An arginine on a helix of bacterial acylphosphatase marks the site this antibody Fv addresses, next to a strand rich in acidic residues. Every structure and outcome here is a computer's prediction of the interface, with nothing measured at the bench.

The target sequence is: MAKRLRLHGRVQGVFCRAYCSQYARLLKIHGAASNLADGTVQVFLNIDDPEMIRRYVSYLINNPKDFTFYGRIESVEEDDYSGSITGDYQF

The starting Fv is: VH: EVQLVESGGGLVQPGGSLRLSCAASGFTFSEATIHWVRQAPGKGLEWVAYIDPKLHLFSYADSVKGRFTISADTSKNTAYLQMNSLRAEDTAVYYCARDISDGGNNDYLAYWGQGTLVTVSS VL: DIQMTQSPSSLSASVGDRVTITCRASQSVYNYFAWYQQKPGKAPKLLIYSASTLQSGVPSRFSGSGSGTDFTLTISSLQPEDFATYYCQQVYASPHTFGQGTKVEIK

This is the structural model for those sequences.
């Protein structure tokens, strides 16, 4: 079972996918990130612990390691996902 | 004392809109997850949505995606459910509920409001 | 979506009876699972969370067991205030689905 996040805000063209990857690697989460045509960033996470969703999102929002990100995540929608994990930026 | 009070229910025609409010008190609103759960007359419970106000993190049931929007205003200690394009099958008592603790737990719903009735009928 | 199937749909019992209600998930939800009690005209009340942890203020005659796909709520000695409808819920995956409910009635 995978989790799907859709990041809303100023999230394209601002290093967001690399930023998502850096926090995923810090937490030892595998997944992928993609820019979507509607201007959002989609993130798939290969995790089976629903508490990890909140931990991962907290890191993205608060940026405690001050990783490079020139945008702003204004909100995050989460869903379940049962398909293959694919994306432009794998981690 | 934890309290949740729903308001905004009423009678609306199909295709109409309503905004429900969940006024919260007795806890740190920004540290809690707020859920909406509905119950059609004589039926079981159906989870609708949640919001984590601190993280701006939310999720919806498939039956309401694209029609309902959950939000929170931490300055007012209030969560909202904006319901658009209402259908007869949305008729239910709508409860708001809060998780067990402030400390990063969980979607276990320890505190509930009294519910507000939404009736969608011609 | 993860389907939650309760058994039985209803049961009749007497005060003092041992009552067992089961809930089966269509896929593993590990222990991300809860039981609720609801009386007519009232909001649900959380009884058990994390499959087996008793919520504060809930009488010790209630217990929960199971993990993965199969879960059980047990009431060791049914009391008059326990006649209600009981719901299971998984909170592993969105949507956080409830079971259809089990009505416990006076025999």
């Amino acid at each position: 079972m995978a989790k799907r996040l859709r990041l809303h805000g100023r999230v394209q063209g601002v290093f967001c996918r690399a930023y998502c990857s850096q926090y995923a690697r810090l937490l030892k989460i595998h997944g992928a990130a993609s820019n979507l045509a509607d201007g959002t960033v989609q993130v798939f996470l290969n995790i089976d612990d629903p508490e990890m969703i909140r931990r991962y999102v907290s890191y993205l929002i608060n940026n405690p390691k001050d990783f490079t990100f020139y945008g702003r995540i204004e909100s995050v929608e989460e869903d379940d996902y049962s398909g293959s994990i694919t994306g432009d930026y794998q981690f | 004392e934890v309290q949740l009070v729903e308001s905004g229910g009423g009678l609306v025609q199909p295709g109409g809109s309503l905004r429900l409010s969940c006024a919260a008190s007795g806890f740190t609103f920004s540290e809690a997850t707020i859920h909406w759960v509905r119950q059609a007359p004589g039926k079981g419970l159906e989870w609708v949505a949640y919001i984590d106000p601190k993280l701006h993190l939310f999720s919806y049931a498939d039956s309401v995606k694209g029609r309902f929007t959950i939000s929170a205003d931490t300055s007012k200690n209030t969560a909202y459910l904006q319901m658009n394009s209402l259908r007869a099958e949305d008729t239910a008592v709508y409860y708001c509920a809060r998780d067990i603790s402030d400390g990063g737990n969980n979607d276990y719903l320890a505190y509930w409001g009294q519910g507000t009735l939404v009736t969608v009928s011609s | 979506d993860i389907q939650m199937t309760q058994s039985p749909s209803s049961l009749s019992a007497s005060v003092g009876d041992r009552v067992t209600i089961t809930c089966r998930a269509s896929q593993s939800v590990y222990n991300y699972f809860a039981w609720y009690q609801q009386k007519p005209g009232k909001a649900p009340k959380l009884l058990i969370y994390s499959a087996s942890t008793l919520q504060s203020g809930v009488p010790s005659r209630f217990s929960g067991s199971g993990s993965g796909t199969d879960f059980t709520l047990t009431i060791s000695s049914l009391q008059p205030e326990d006649f209600a409808t009981y719901y299971c819920q998984q909170v592993y995956a969105s949507p956080h689905t409830f079971g259809q409910g089990t009505k416990v009635e006076i025999k």

Numbering runs sequentially along each chain, and residues not marked heavy or light belong to the target. The arginine is Arg54, which forms salt bridges with heavy Asp52 and Asp107. Heavy CDR-H2 lies along the strand from Ser75 to Glu78, while the light chain meets the region around Pro50. Each design is made from, and compared with, the best so far, which I call the baseline.

We begin with heavy p.Leu57Trp, replacing a leucine that rests against Val76 and Glu78. With it in place, predicted binding falls sharply. No reliable pose emerges, probably because an indole is too bulky to fit where the loop hugs the strand.

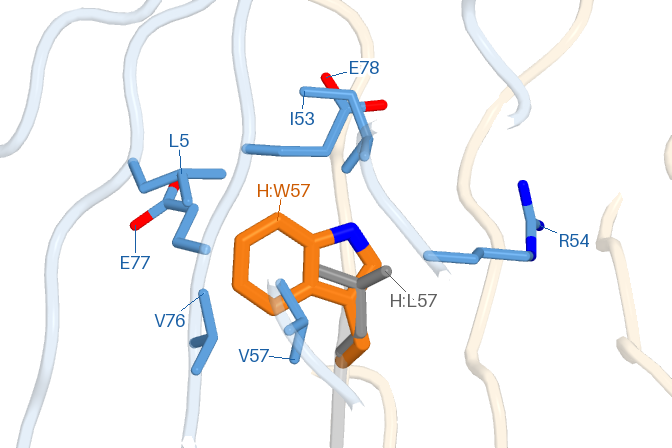
Heavy p.Leu57Trp overlaid on the baseline pose near Val76 and Glu78, with the old side chain gray, the new one orange and target residues blue. Only one of the repeated predictions is pictured each time, with dashes for its possible hydrogen bonds; the text goes by what most predictions agree on, which may be fewer bonds.

Heavy p.Asp52Asn + p.Leu55Val changes a salt-bridge partner of Arg54 and a leucine lying over Arg54, Val57 and Ser58. Assuming the binder acquires both, the complex is expected to be much less stable. Heavy Asn52 has no lasting contact, and heavy Val55 keeps only Val57 and Ser58. The heavy Gly104 backbone picks up Arg54, but some contacts with Glu78 go. Both substitutions withdraw from the arginine, so either could be responsible.

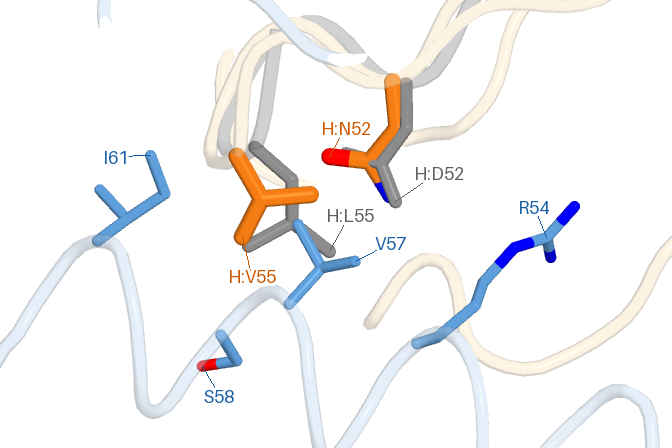
Heavy p.Asp52Asn + p.Leu55Val beside Arg54, Val57 and Ser58.

In heavy p.Thr33Pro + light p.Tyr32Asp, the outgoing threonine hydrogen-bonds to Arg54, and the tyrosine bonds to Asp49 and leans on Pro50. Under this pair, computed affinity goes far down, and the Fv cannot be placed with confidence. Proline lacks the hydroxyl, and aspartate would bring negative charge toward Asp48 and Asp49; both are plausible causes.

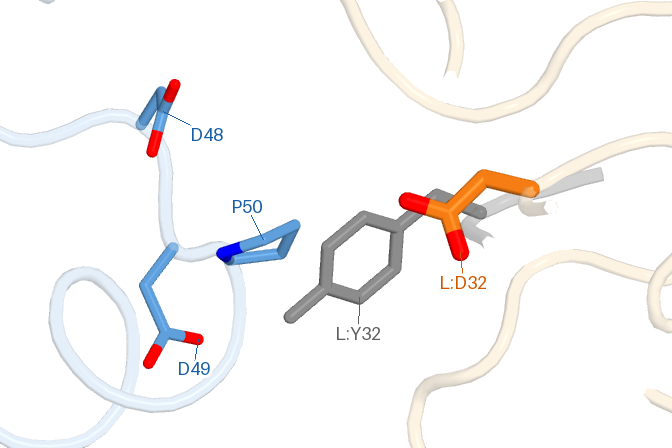
Light p.Tyr32Asp near Asp48, Asp49 and Pro50.

Heavy p.Gly104Arg + p.Asn106Ser alters CDR-H3, where the glycine has no steady partner and the asparagine only grazes Glu51. Following these substitutions, the modelled complex is far less stable. Its pose is uncertain, and such sparse original contacts do not explain the loss.

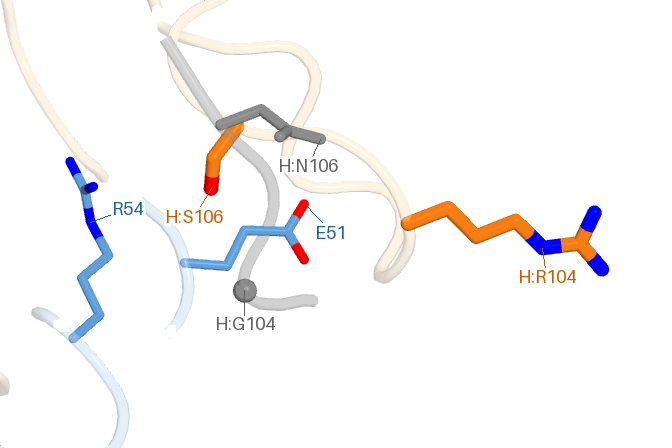
Heavy p.Gly104Arg + p.Asn106Ser overlaid on the baseline pose, with Glu51 and Arg54.

Heavy p.His56Ser + p.Leu57Ser replaces the histidine, which lies against Ser75 and pairs its backbone with Val76, along with the leucine on Val76 and Glu78. With both serines in place, predicted binding falls steeply, leaving no dependable pose. Serine can still pair through its backbone, so I suspect the lost side-chain packing at one or both positions.

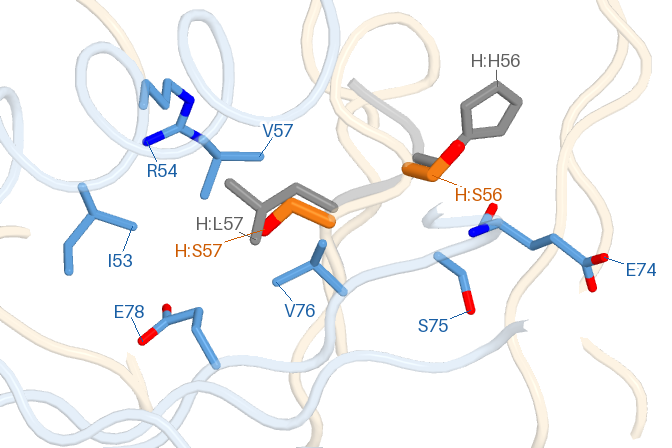
Heavy p.His56Ser + p.Leu57Ser overlaid on the baseline pose, with Ser75, Val76 and Glu78.

Heavy p.Leu55Phe + p.Phe58Trp enlarges the leucine on the Arg54 helix and the phenylalanine that covers Ser75, Val76 and Glu77 while pairing its backbone with Val76 and Glu78. Should the binder acquire both, the complex is predicted to be much less stable. The Fv finds no settled position, perhaps because one or both larger rings crowd the target.

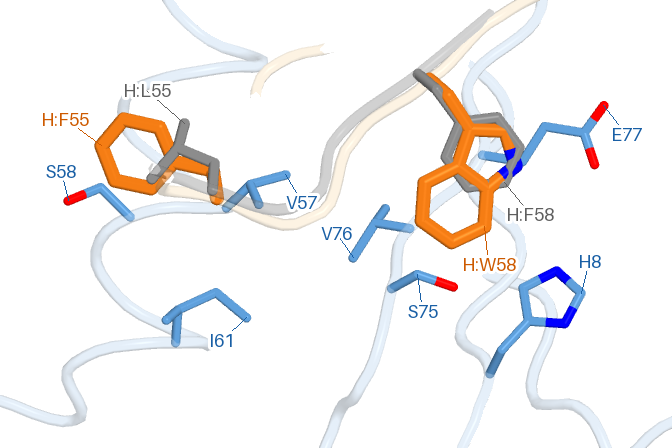
Heavy p.Leu55Phe + p.Phe58Trp overlaid on the baseline pose, with Val57, Ser58 and Ser75 to Glu77.

Heavy p.Leu57Ile + light p.Ser94His changes two residues that meet Glu78, the leucine by packing (also on Val76) and the serine by a hydrogen bond. Under these substitutions, expected affinity drops a long way, and the pose is unreliable. Branching close to the backbone may suit this spot poorly, though the bulkier histidine could equally be the cause.

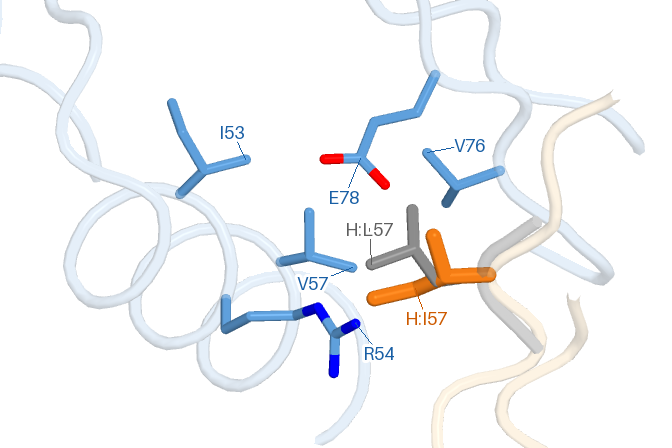
Heavy p.Leu57Ile near Val57, Val76 and Glu78.

Heavy p.His56Arg changes only the histidine that touches Ser75 and pairs with Val76. Following it, the computed complex is more stable, and this design becomes the baseline. The arginine keeps the backbone pairing, stretches across Ile61 and Glu74, and hydrogen-bonds to the Ile73 backbone. Elsewhere, light Tyr92 gains a bond to the Asp48 backbone and heavy Leu55 leaves Val57. Reach probably explains the gain: a long aliphatic stem offers packing and delivers hydrogen-bond donors to a distant carbonyl.

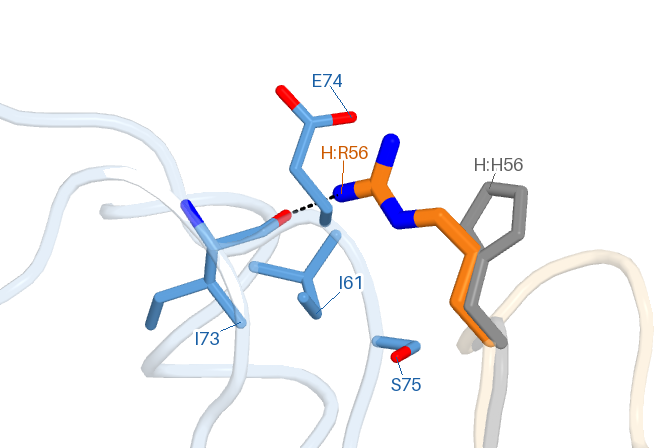
Heavy p.His56Arg among Ile61, Ile73, Glu74 and Ser75.

Heavy p.Asn106Ser now comes alone, on a baseline where the asparagine lies against Arg54. With serine in place, predicted binding falls heavily, and no trustworthy pose remains. This substitution could therefore account for the earlier CDR-H3 result by itself. Since the asparagine hardly met the target then, it may also help shape the loop that presents heavy Asp107.

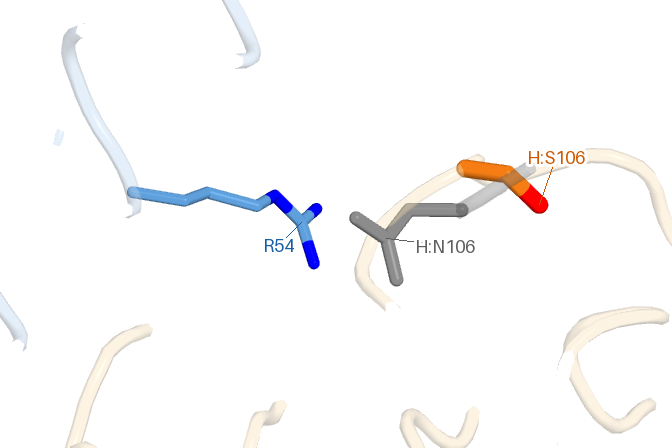
Heavy p.Asn106Ser overlaid on the baseline pose beside Arg54.

Light p.Tyr92Leu + p.Ala93Gly replaces a tyrosine that hydrogen-bonds to Asp48 and rests on it and Pro50, and an alanine that brushes Lys3 and Asp80. Assuming the binder acquires the pair, the complex is expected to be more stable, so both join the baseline. Light Leu92 stays on Pro50 and bonds to Lys3 through its backbone, light Gly93 remains peripheral, and light Tyr30 settles against Asp48. A smaller side chain or a more flexible backbone may seat the loop better; I cannot separate the two.

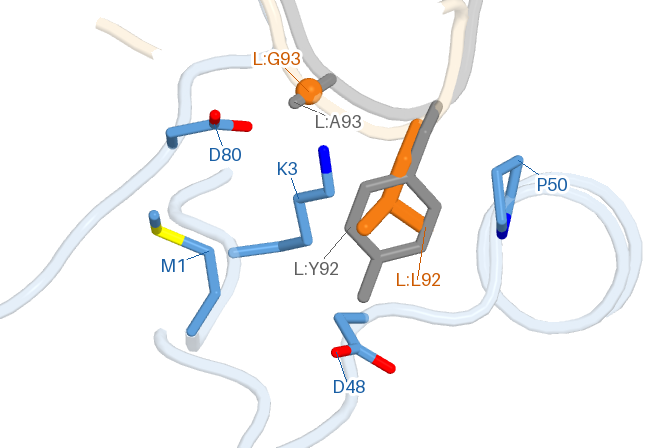
Light p.Tyr92Leu + p.Ala93Gly with Met1, Lys3, Asp48, Pro50 and Asp80.

Heavy p.Phe58Ala + light p.Val91Ala trims the ring covering Ser75 to Glu77 and a valine that just reaches Pro50. Under these substitutions, modelled affinity goes down markedly, with no convincing pose. Losing the ring's broad contact seems the likelier cause, although the valine may support its own loop.

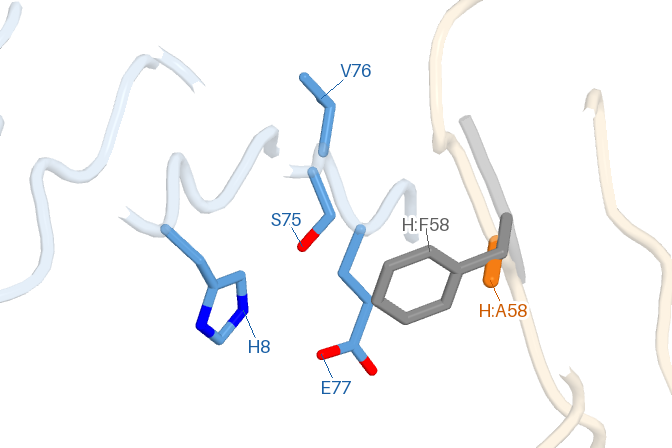
Heavy p.Phe58Ala overlaid on the baseline pose, with His8, Ser75, Val76 and Glu77.

Heavy p.Phe58Pro + p.Asp107Phe changes that same strand-pairing phenylalanine and an aspartate salt-bridged to Arg54. Following both, the predicted complex is far less stable and its pose is in doubt. Proline has no backbone NH to offer the strand, and phenylalanine cannot balance the arginine's charge, so either might suffice.

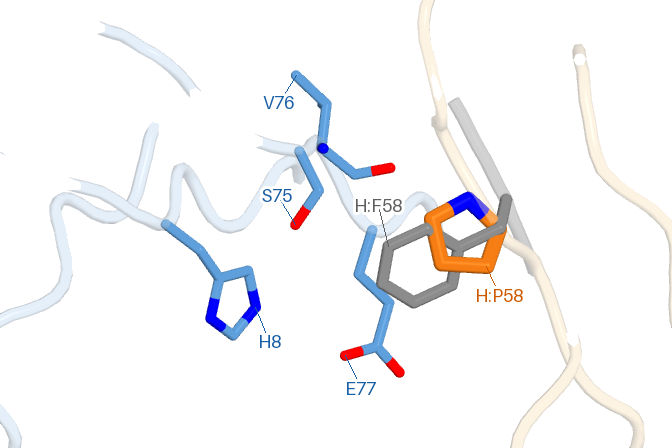
Heavy p.Phe58Pro overlaid on the baseline pose, with His8, Ser75, Val76 and Glu77.

Light p.Pro95Ala concerns a CDR-L3 residue with no regular target contact. With it in place, computed binding stays about level, and the baseline keeps its proline. The alanine also stays clear of the target, while neighboring light Ser94 gains contact with Glu78, Asp79 and the Asp80 backbone. The loop apparently adjusts without net benefit.

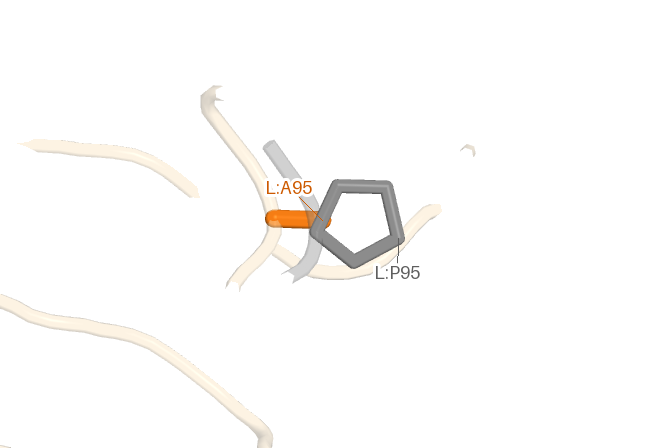
Light p.Pro95Ala, with no target residue near enough to draw.

Heavy p.Tyr50Asp replaces a tyrosine that hydrogen-bonds to Glu78. If the binder acquires it, the complex is expected to be much less stable. There is no credible pose to inspect, but a short carboxylate would probably lose that bond and repel the glutamate.

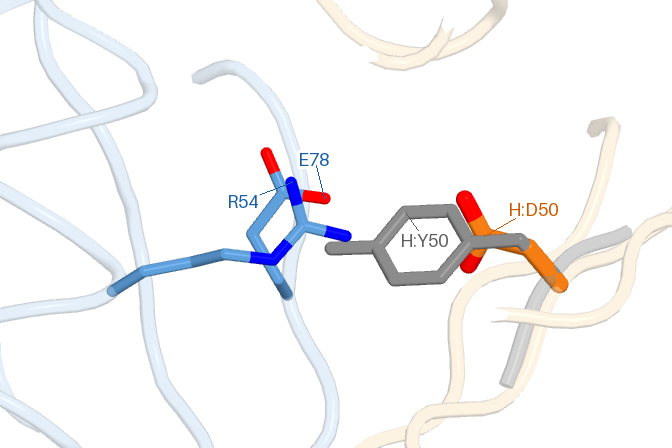
Heavy p.Tyr50Asp overlaid on the baseline pose, with Arg54 and Glu78.

Heavy p.Gly104Arg + light p.His96Lys changes two residues without steady target contacts, this time leaving heavy Asn106 intact. Under this pair, predicted affinity goes up, and both enter the baseline. Neither new side chain engages the target consistently, so contacts do not explain the gain. Added positive charge near an acidic surface might, but neither substitution can be credited alone.

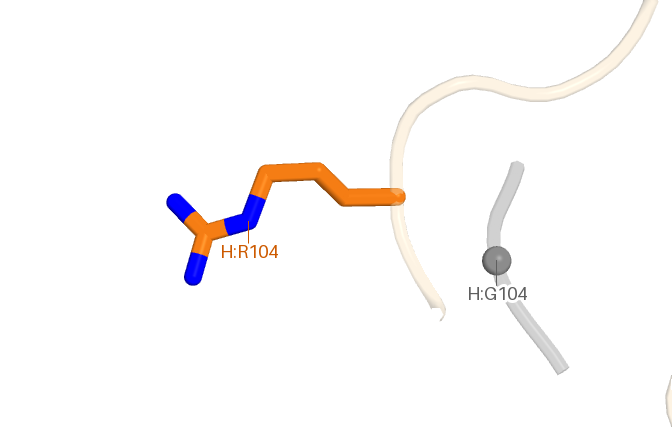
Heavy p.Gly104Arg, with no target residue near enough to draw.

Light p.Tyr32Met replaces the tyrosine that bonds to Asp49 and leans on Pro50. Following it, the modelled complex is about equally stable, and the baseline is unchanged. Methionine keeps the Pro50 contact without the hydrogen bond, and light Leu92 now touches Asp48. That suggests the hydroxyl is dispensable when nonpolar packing remains.

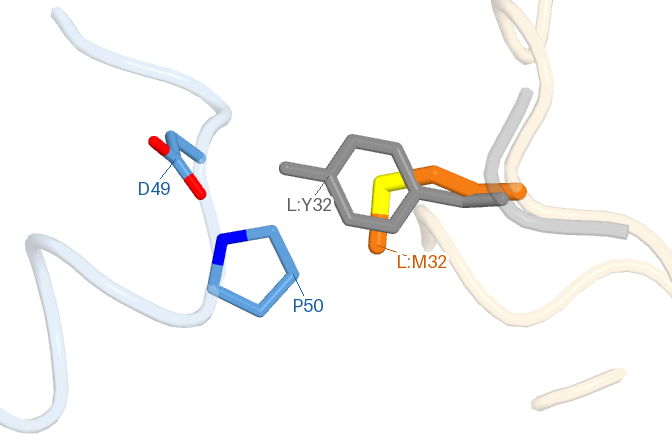
Light p.Tyr32Met beside Asp49 and Pro50.

The best design overall carries heavy p.His56Arg + p.Gly104Arg and light p.Tyr92Leu + p.Ala93Gly + p.His96Lys. Its interface is modelled with confidence, and it is predicted to bind far better than the starting Fv.

Its sequences are: VH: EVQLVESGGGLVQPGGSLRLSCAASGFTFSEATIHWVRQAPGKGLEWVAYIDPKLRLFSYADSVKGRFTISADTSKNTAYLQMNSLRAEDTAVYYCARDISDGRNNDYLAYWGQGTLVTVSS VL: DIQMTQSPSSLSASVGDRVTITCRASQSVYNYFAWYQQKPGKAPKLLIYSASTLQSGVPSRFSGSGSGTDFTLTISSLQPEDFATYYCQQVLGSPKTFGQGTKVEIK

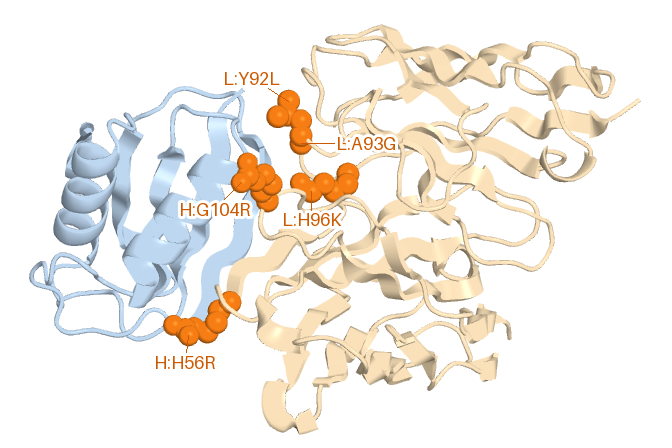
The final complex, with the target pale blue, the binder pale orange and side chains that differ from the start as orange spheres.

The predictions favor a binder that surrounds Arg54 and pairs with the neighboring strand. Around the arginine, that means acids at heavy 52 and 107, a hydroxyl at heavy 33, and packing from heavy Leu55 and Asn106, though only the asparagine is tested alone. Along the strand, they favor backbone pairing at heavy 56 and 58, leucine at heavy 57, phenylalanine at heavy 58, and heavy Tyr50 bonding to Glu78. Heavy 56 does best with arginine, which reaches Ile61 and the Ile73 and Glu74 backbones despite lying near the like-charged Arg72.

Around Pro50, the models favor nonpolar packing, from tyrosine or methionine at light 32 and from light Leu92 accompanied by light Gly93. The positive pair of heavy Arg104 and light Lys96 is also welcome. They argue against new acids facing Glu78 or Asp49, proline at contact positions, resizing the hydrophobic side chains of CDR-H2, and anything that loosens the hold on Arg54.